The target is the transcriptional regulatory protein YycF from Planctomycetaceae.

Target sequence: MSGSKRILLVDDDTDILHATTMRLSVAGFETSTAHDGMEAAAAVIAEQPDAIVMDVRMPYKDGLTILDELKKESNTRQIPIVMLSASLIDKERALDAGASYFLTKPYEGHKLVEAVNAAIDDSATLSEAMCVHVATENIESEVQV

Starting minibinder sequence: SKKLKKILKKLLKEYDEIVEEYGKGTEEYYKKMNKVIESIKKEDKSFYYRLQRLINTFGLDEGMFYARFILKEIEEEEQ

All structures and binding outcomes here are computer predictions, not measurements.

## Design 1: T57H

Thr57, on the binder's helix 3, rests against the target's Ile16 and Lys105. With histidine there, the design ranks about the same, although His57 adds packing and a hydrogen bond with target Tyr107. The starting sequence remains the template, the best design so far, on which each change is made.

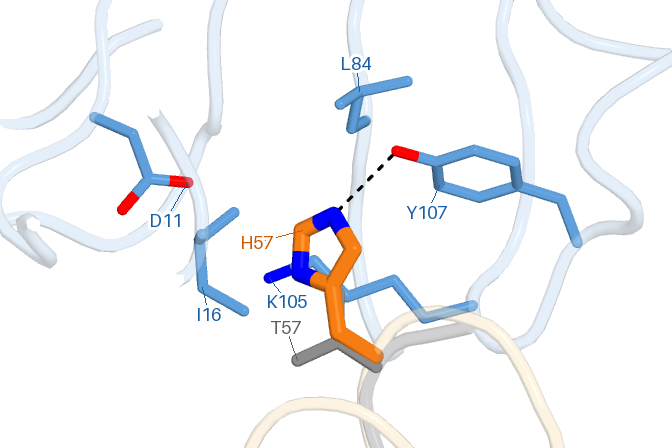
T57H near Ile16, Lys105 and Tyr107, with the old side chain gray, the new one orange and target residues blue. These views use one predicted model apiece and draw its polar contacts as dashes; the discussion ignores those that don't recur across predictions.

## Design 2: Y66F

On binder helix 4, Tyr66 hydrogen-bonds to the target's His18 and touches both His18 and Ala19. Removing its hydroxyl leaves predicted binding essentially unchanged. Phe66 lies against target Ala19 and Met22, perhaps making up for the loss of His18.

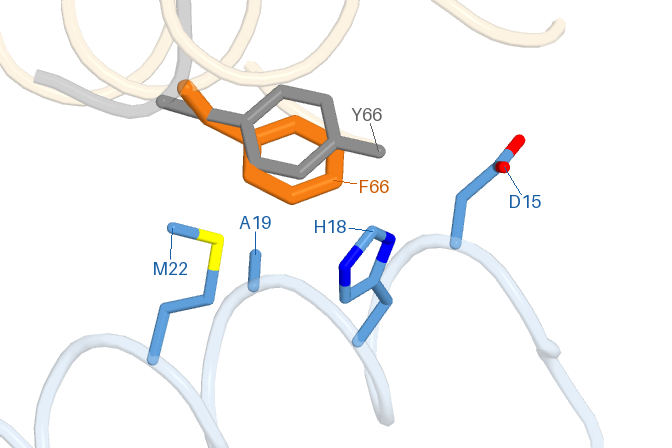
Y66F beside target His18, Ala19 and Met22.

## Design 3: L54I

Leu54, on binder helix 3, contacts the target's Asp15 and Ile16. Switching to isoleucine is computed to be neutral. Ile54 meets target Ala19 instead, while binder Phe65 reaches target Val26, apparently an even trade.

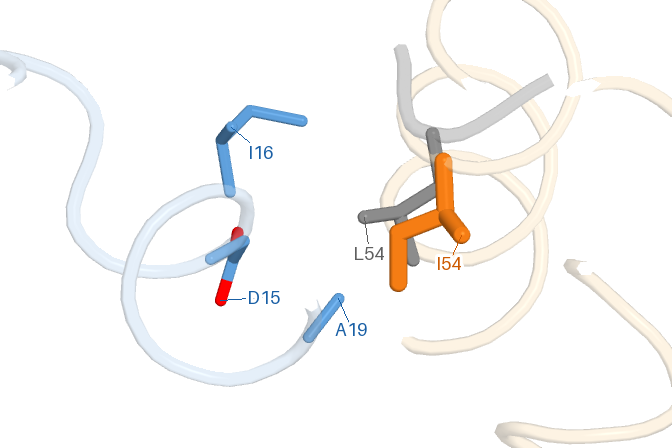
L54I with target Asp15, Ile16 and Ala19.

## Design 4: F58N

Asparagine replaces Phe58, a helix 3 residue nestled among the target's Ile16, Ala19 and Tyr107. The design ranks far worse. The binder cannot be placed reliably, probably because a small polar amide is a poor substitute for a ring on this hydrophobic patch.

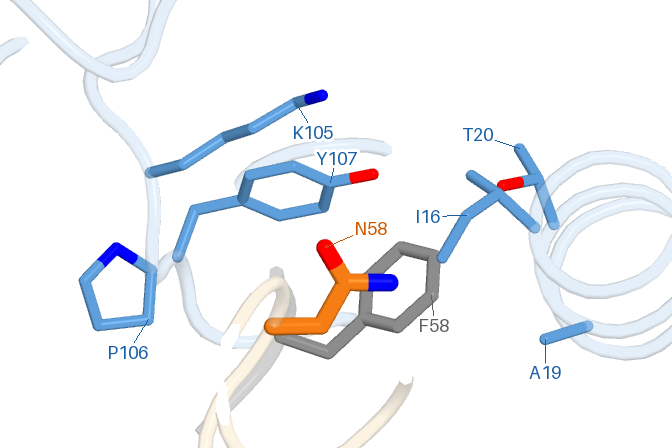
F58N among target Ile16, Ala19, Thr20 and Tyr107.

## Design 5: T57H and A67L

Binder Thr57, next to target Ile16 and Lys105, again becomes histidine, while Ala67, on helix 4 with no stable target contact, becomes leucine. Together they are predicted to improve binding greatly, and both enter the template.

His57 keeps threonine's contacts and adds packing and hydrogen bonding with target Tyr107, including a link between their backbones. Binder Phe58 gains target Thr20, though Leu54 loses target Ile16. Since T57H alone was neutral, Leu67 appears to matter, by itself or together with histidine. It has no stable target contact either, so it may help seat the binder's helices.

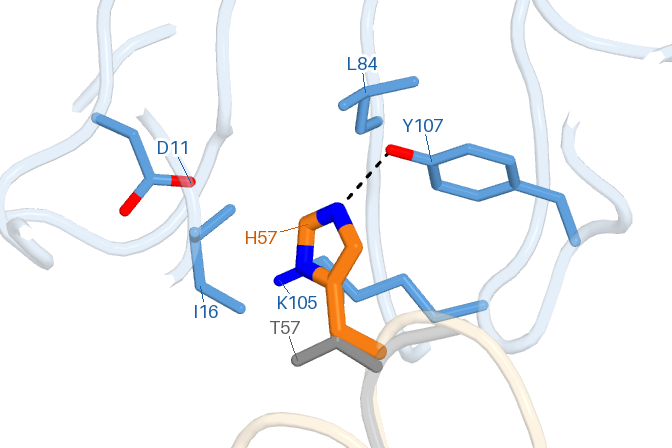
The T57H change of this pair, near target Ile16, Lys105 and Tyr107.

## Design 6: N56K

Asn56, on binder helix 3, only grazes the target's Lys105 and Pro106. Lysine makes no real difference to the ranking and is not kept. It stays just as peripheral, which likely explains why the added charge matters little.

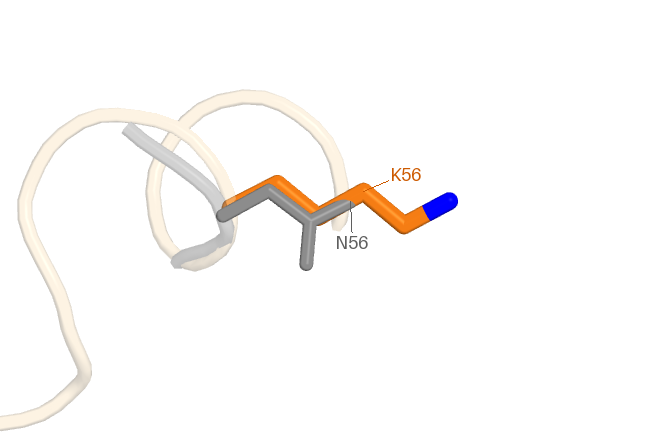
N56K, with no target residue close enough to draw.

## Design 7: F58V

The binder's Phe58, now touching target Ile16, Ala19, Thr20 and Tyr107, becomes valine. This is computed to be highly unfavorable, and no dependable binding arrangement emerges. Hydrophobicity alone seems insufficient without the ring's reach and breadth.

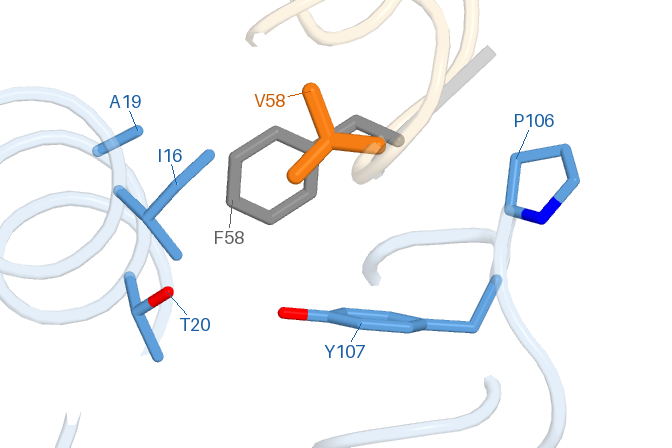
F58V facing target Ile16, Ala19, Thr20 and Tyr107.

## Design 8: I70L

Ile70, on binder helix 4, brushes the target's His18. The leucine version ranks better and becomes the template. Leu70 is no more involved with the target, but binder Glu73 regains a hydrogen bond to His18 that it had at the start. The different branching may let nearby side chains settle more comfortably.

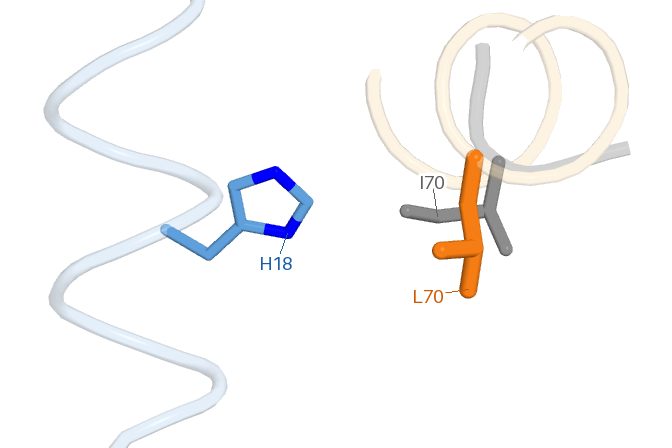
I70L next to target His18.

## Design 9: Y66Q

Binder Tyr66 now lies across target His18, Ala19 and Met22, hydrogen-bonding to His18. Glutamine is predicted to impair binding severely. Gln66 touches Ala19 and hydrogen-bonds to its backbone but loses His18 and Met22, suggesting that a flexible amide cannot cover this surface as a ring does.

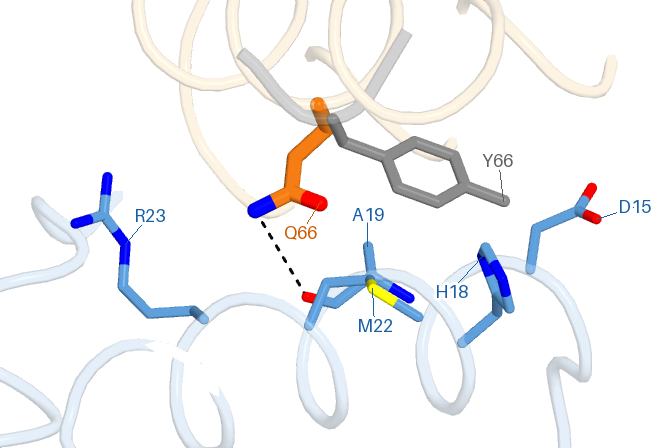
Y66Q with target His18, Ala19, Met22 and Arg23.

## Design 10: Y66F

Phenylalanine replaces binder Tyr66 again, now in a template where tyrosine spans target His18, Ala19 and Met22. This time the design ranks worse. The ring keeps those neighbors but cannot hydrogen-bond to His18. The hydroxyl, dispensable in the starting design, seems useful in this setting.

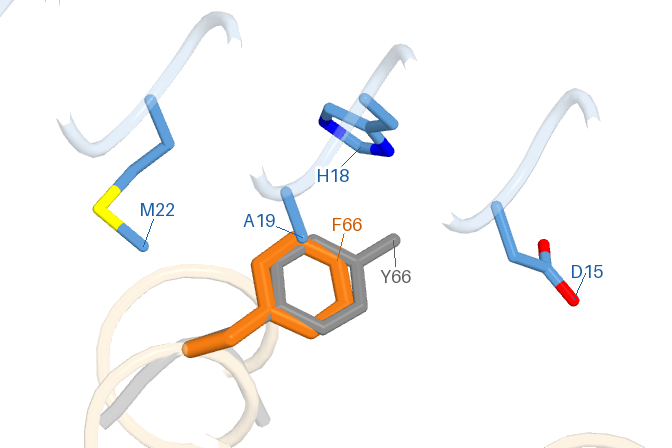
Y66F against target His18, Ala19 and Met22.

## Design 11: Y66W

The same tyrosine, with its hydrogen bond to target His18, gives way to tryptophan. The change is computed to be strongly unfavorable. Trp66 still bonds to His18 and touches Ala19, but exchanges target Met22 for Asp15. A hydrogen bond is apparently not enough when the bulkier ring fits differently.

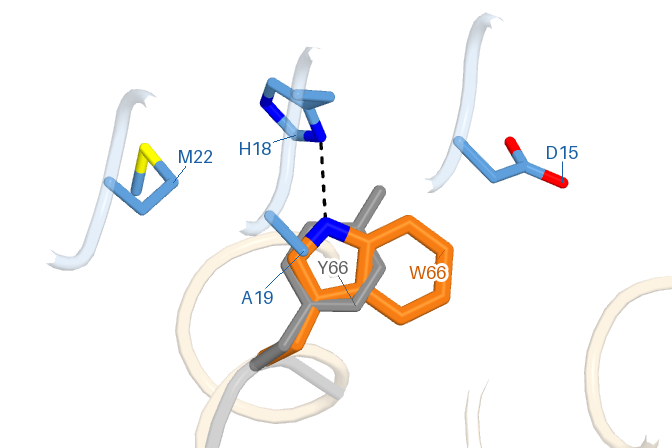
Y66W alongside target Asp15, His18, Ala19 and Met22.

## Design 12: H57Y

Binder His57 contacts target Ile16 and Lys105 and hydrogen-bonds with Tyr107. Tyrosine here is predicted to impair binding. It finds a hydrogen bond to target Asp11 but gives up Tyr107 altogether, possibly because it is too long to sit where histidine does.

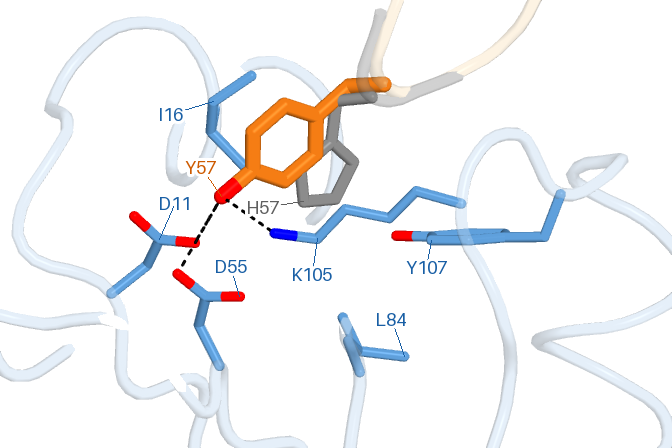
H57Y near target Asp11, Ile16, Lys105 and Tyr107.

## Design 13: G63T

Gly63, in binder helix 4, has no lasting contact with the target. Threonine is computed to be favorable and joins the template. Thr63 makes no lasting contact either, but binder Leu54 recovers target Ile16. Replacing a flexible glycine may steady the helix, though the contacts alone cannot establish that.

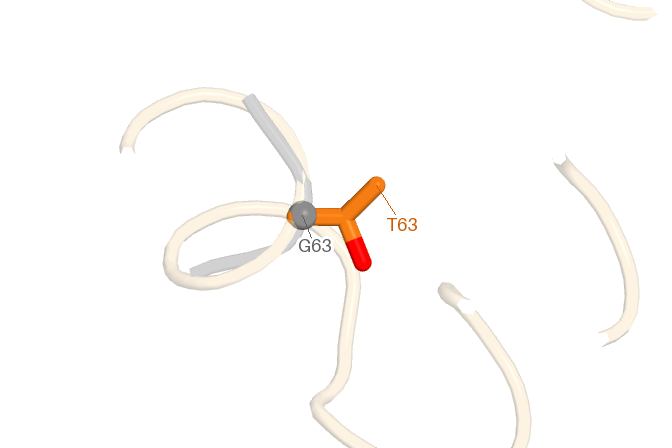
G63T, with no target residue near enough to show.

## Design 14: R50H

Arg50, on binder helix 3, forms a salt bridge with the target's Asp15. With histidine, the design ranks much worse. His50 scarcely reaches Asp15, and binder Leu54 slips off target Ile16. Shorter and mostly uncharged, histidine is probably a poor partner for the carboxylate.

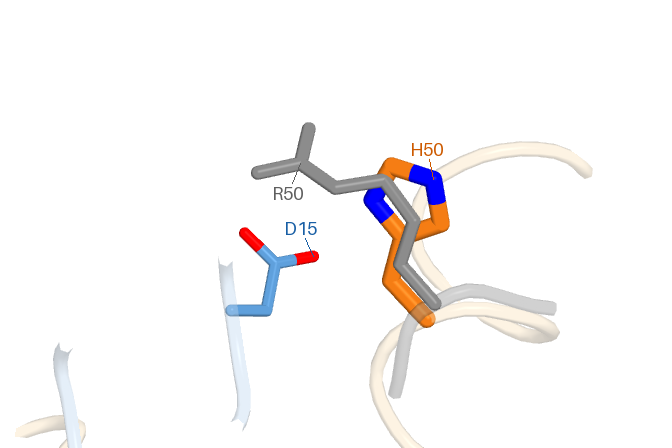
R50H opposite target Asp15.

## Design 15: F58T and Y66F

Binder Phe58, against target Ile16, Ala19, Thr20 and Tyr107, becomes threonine, while Tyr66, hydrogen-bonded to target His18, becomes phenylalanine. The pair is predicted to impair binding sharply. Thr58 hydrogen-bonds to the Tyr107 backbone but loses the ring's packing, and Phe66 lacks the His18 bond. Earlier designs suggest that both contribute, although F58T is never tested alone.

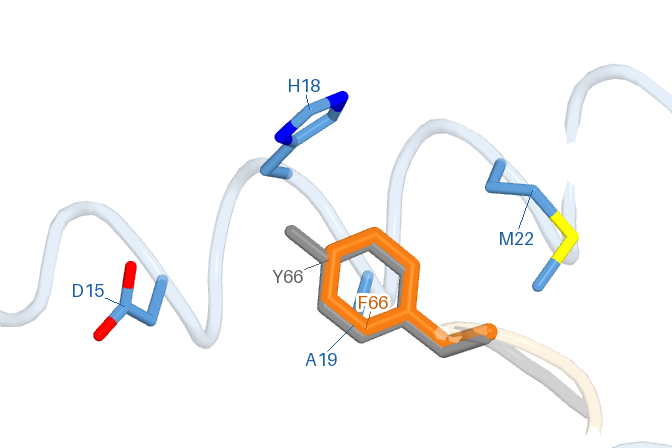
The Y66F change of this pair, beside target His18, Ala19 and Met22.

## Design 16: R53M

Methionine replaces Arg53, which makes a salt bridge from binder helix 3 to the target's Asp13. The result ranks worse. Met53 touches Asp13 and Ile16, while binder Leu54 loses the latter. Nonpolar contact apparently does not repay the missing charge pair.

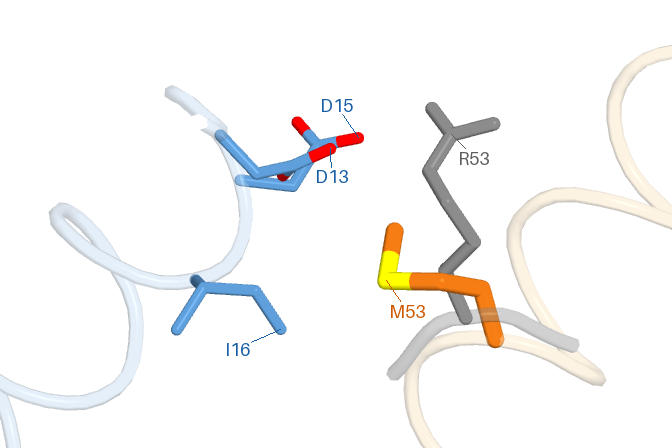
R53M with target Asp13, Asp15 and Ile16.

## Design 17: E62V

Glu62, on binder helix 4, pairs with the target's positively charged Arg23. Valine is computed to be very unfavorable. It makes no consistent target contact, and binder Phe65 also loses target Met22 and Arg23, so the salt bridge may hold this stretch of helix against the target.

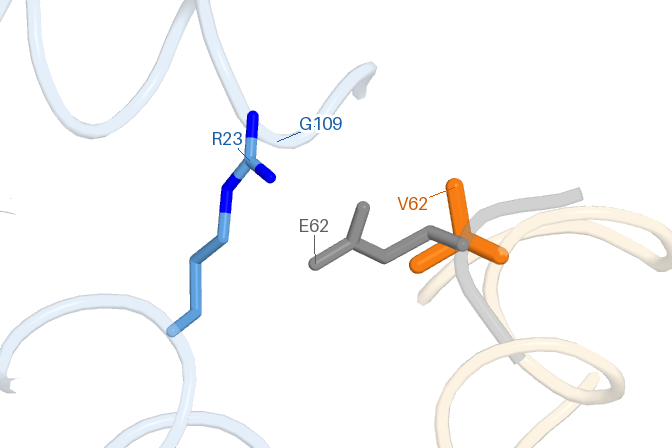
E62V near target Arg23 and Gly109.

## Design 18: R50L and E62Q

The binder's Arg50 and Glu62, salt-bridged to target Asp15 and Arg23 respectively, become leucine and glutamine. This design ranks far below the template, and its position on the target is uncertain. Neither change can be singled out, but the result fits the earlier cost of removing each charge.

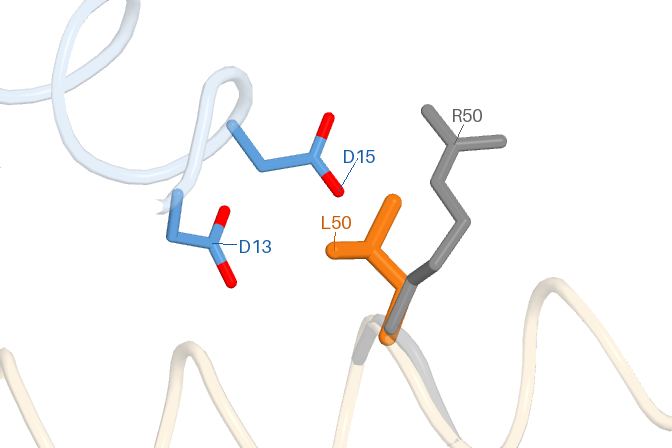
R50L near target Asp13 and Asp15, with the variant laid onto the template's pose.

## Design 19: H57F

Phenylalanine takes the place of binder His57, which touches target Ile16, Lys105 and Tyr107. The change is predicted to impair binding. Phe57 keeps those neighbors and adds target Leu84, but the hydrogen bonds to Tyr107 disappear. As with tyrosine, a larger ring seems not to compensate for them.

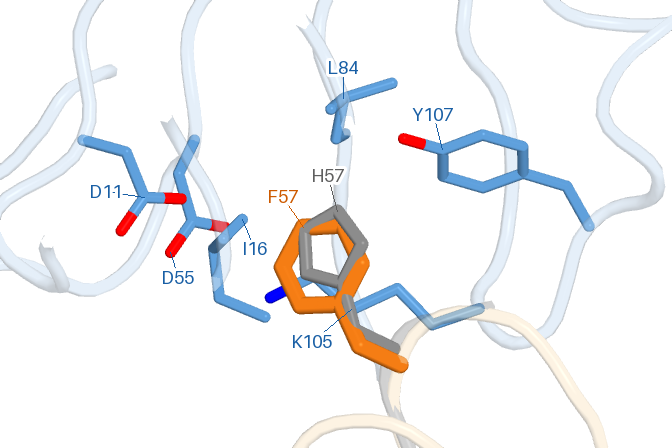
H57F among target Ile16, Leu84, Lys105 and Tyr107.

## What YycF wants from a binder

The best overall is design 13, which carries T57H, G63T, A67L and I70L. It ranks far better than the start, and its interface is predicted with confidence.

Final sequence: SKKLKKILKKLLKEYDEIVEEYGKGTEEYYKKMNKVIESIKKEDKSFYYRLQRLINHFGLDETMFYLRFLLKEIEEEEQ

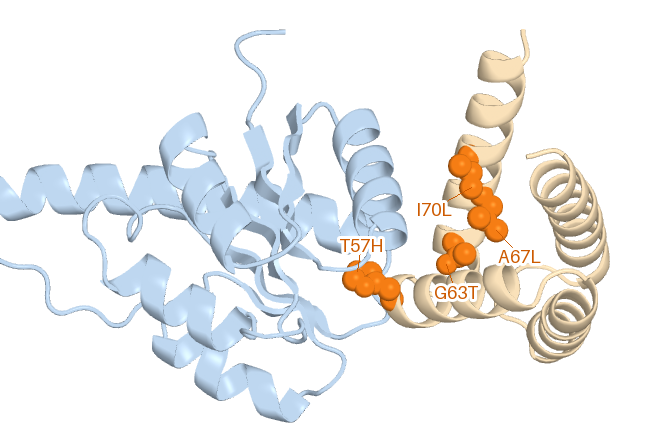
The final complex, with the target pale blue, the binder pale orange and side chains that differ from the start as orange spheres.

The predictions favor a hydrophobic center flanked by complementary charges. On binder helix 3, Phe58 covers the target's Ile16, Ala19, Thr20 and Tyr107, with an aliphatic residue at 54 alongside. At 57, histidine is preferred to larger rings, probably for its hydrogen bonding with target Tyr107. On helix 4, Tyr66 combines a well-fitting ring with a hydrogen bond to target His18, which binder Glu73 also engages, while binder Phe65 and Phe69 lean on target Met22.

Around that center, the binder's Arg50, Arg53 and Glu62 pair with the target's Asp15, Asp13 and Arg23, respectively. Binder positions with little or no target contact count too: the predictions favor Thr63, Leu70 and, alongside His57, Leu67.

They argue against neutralizing the salt bridges, shrinking Phe58, or replacing Tyr66, especially with glutamine or tryptophan. In these designs, a new contact does not make up for losing Phe58's packing or a charge pair.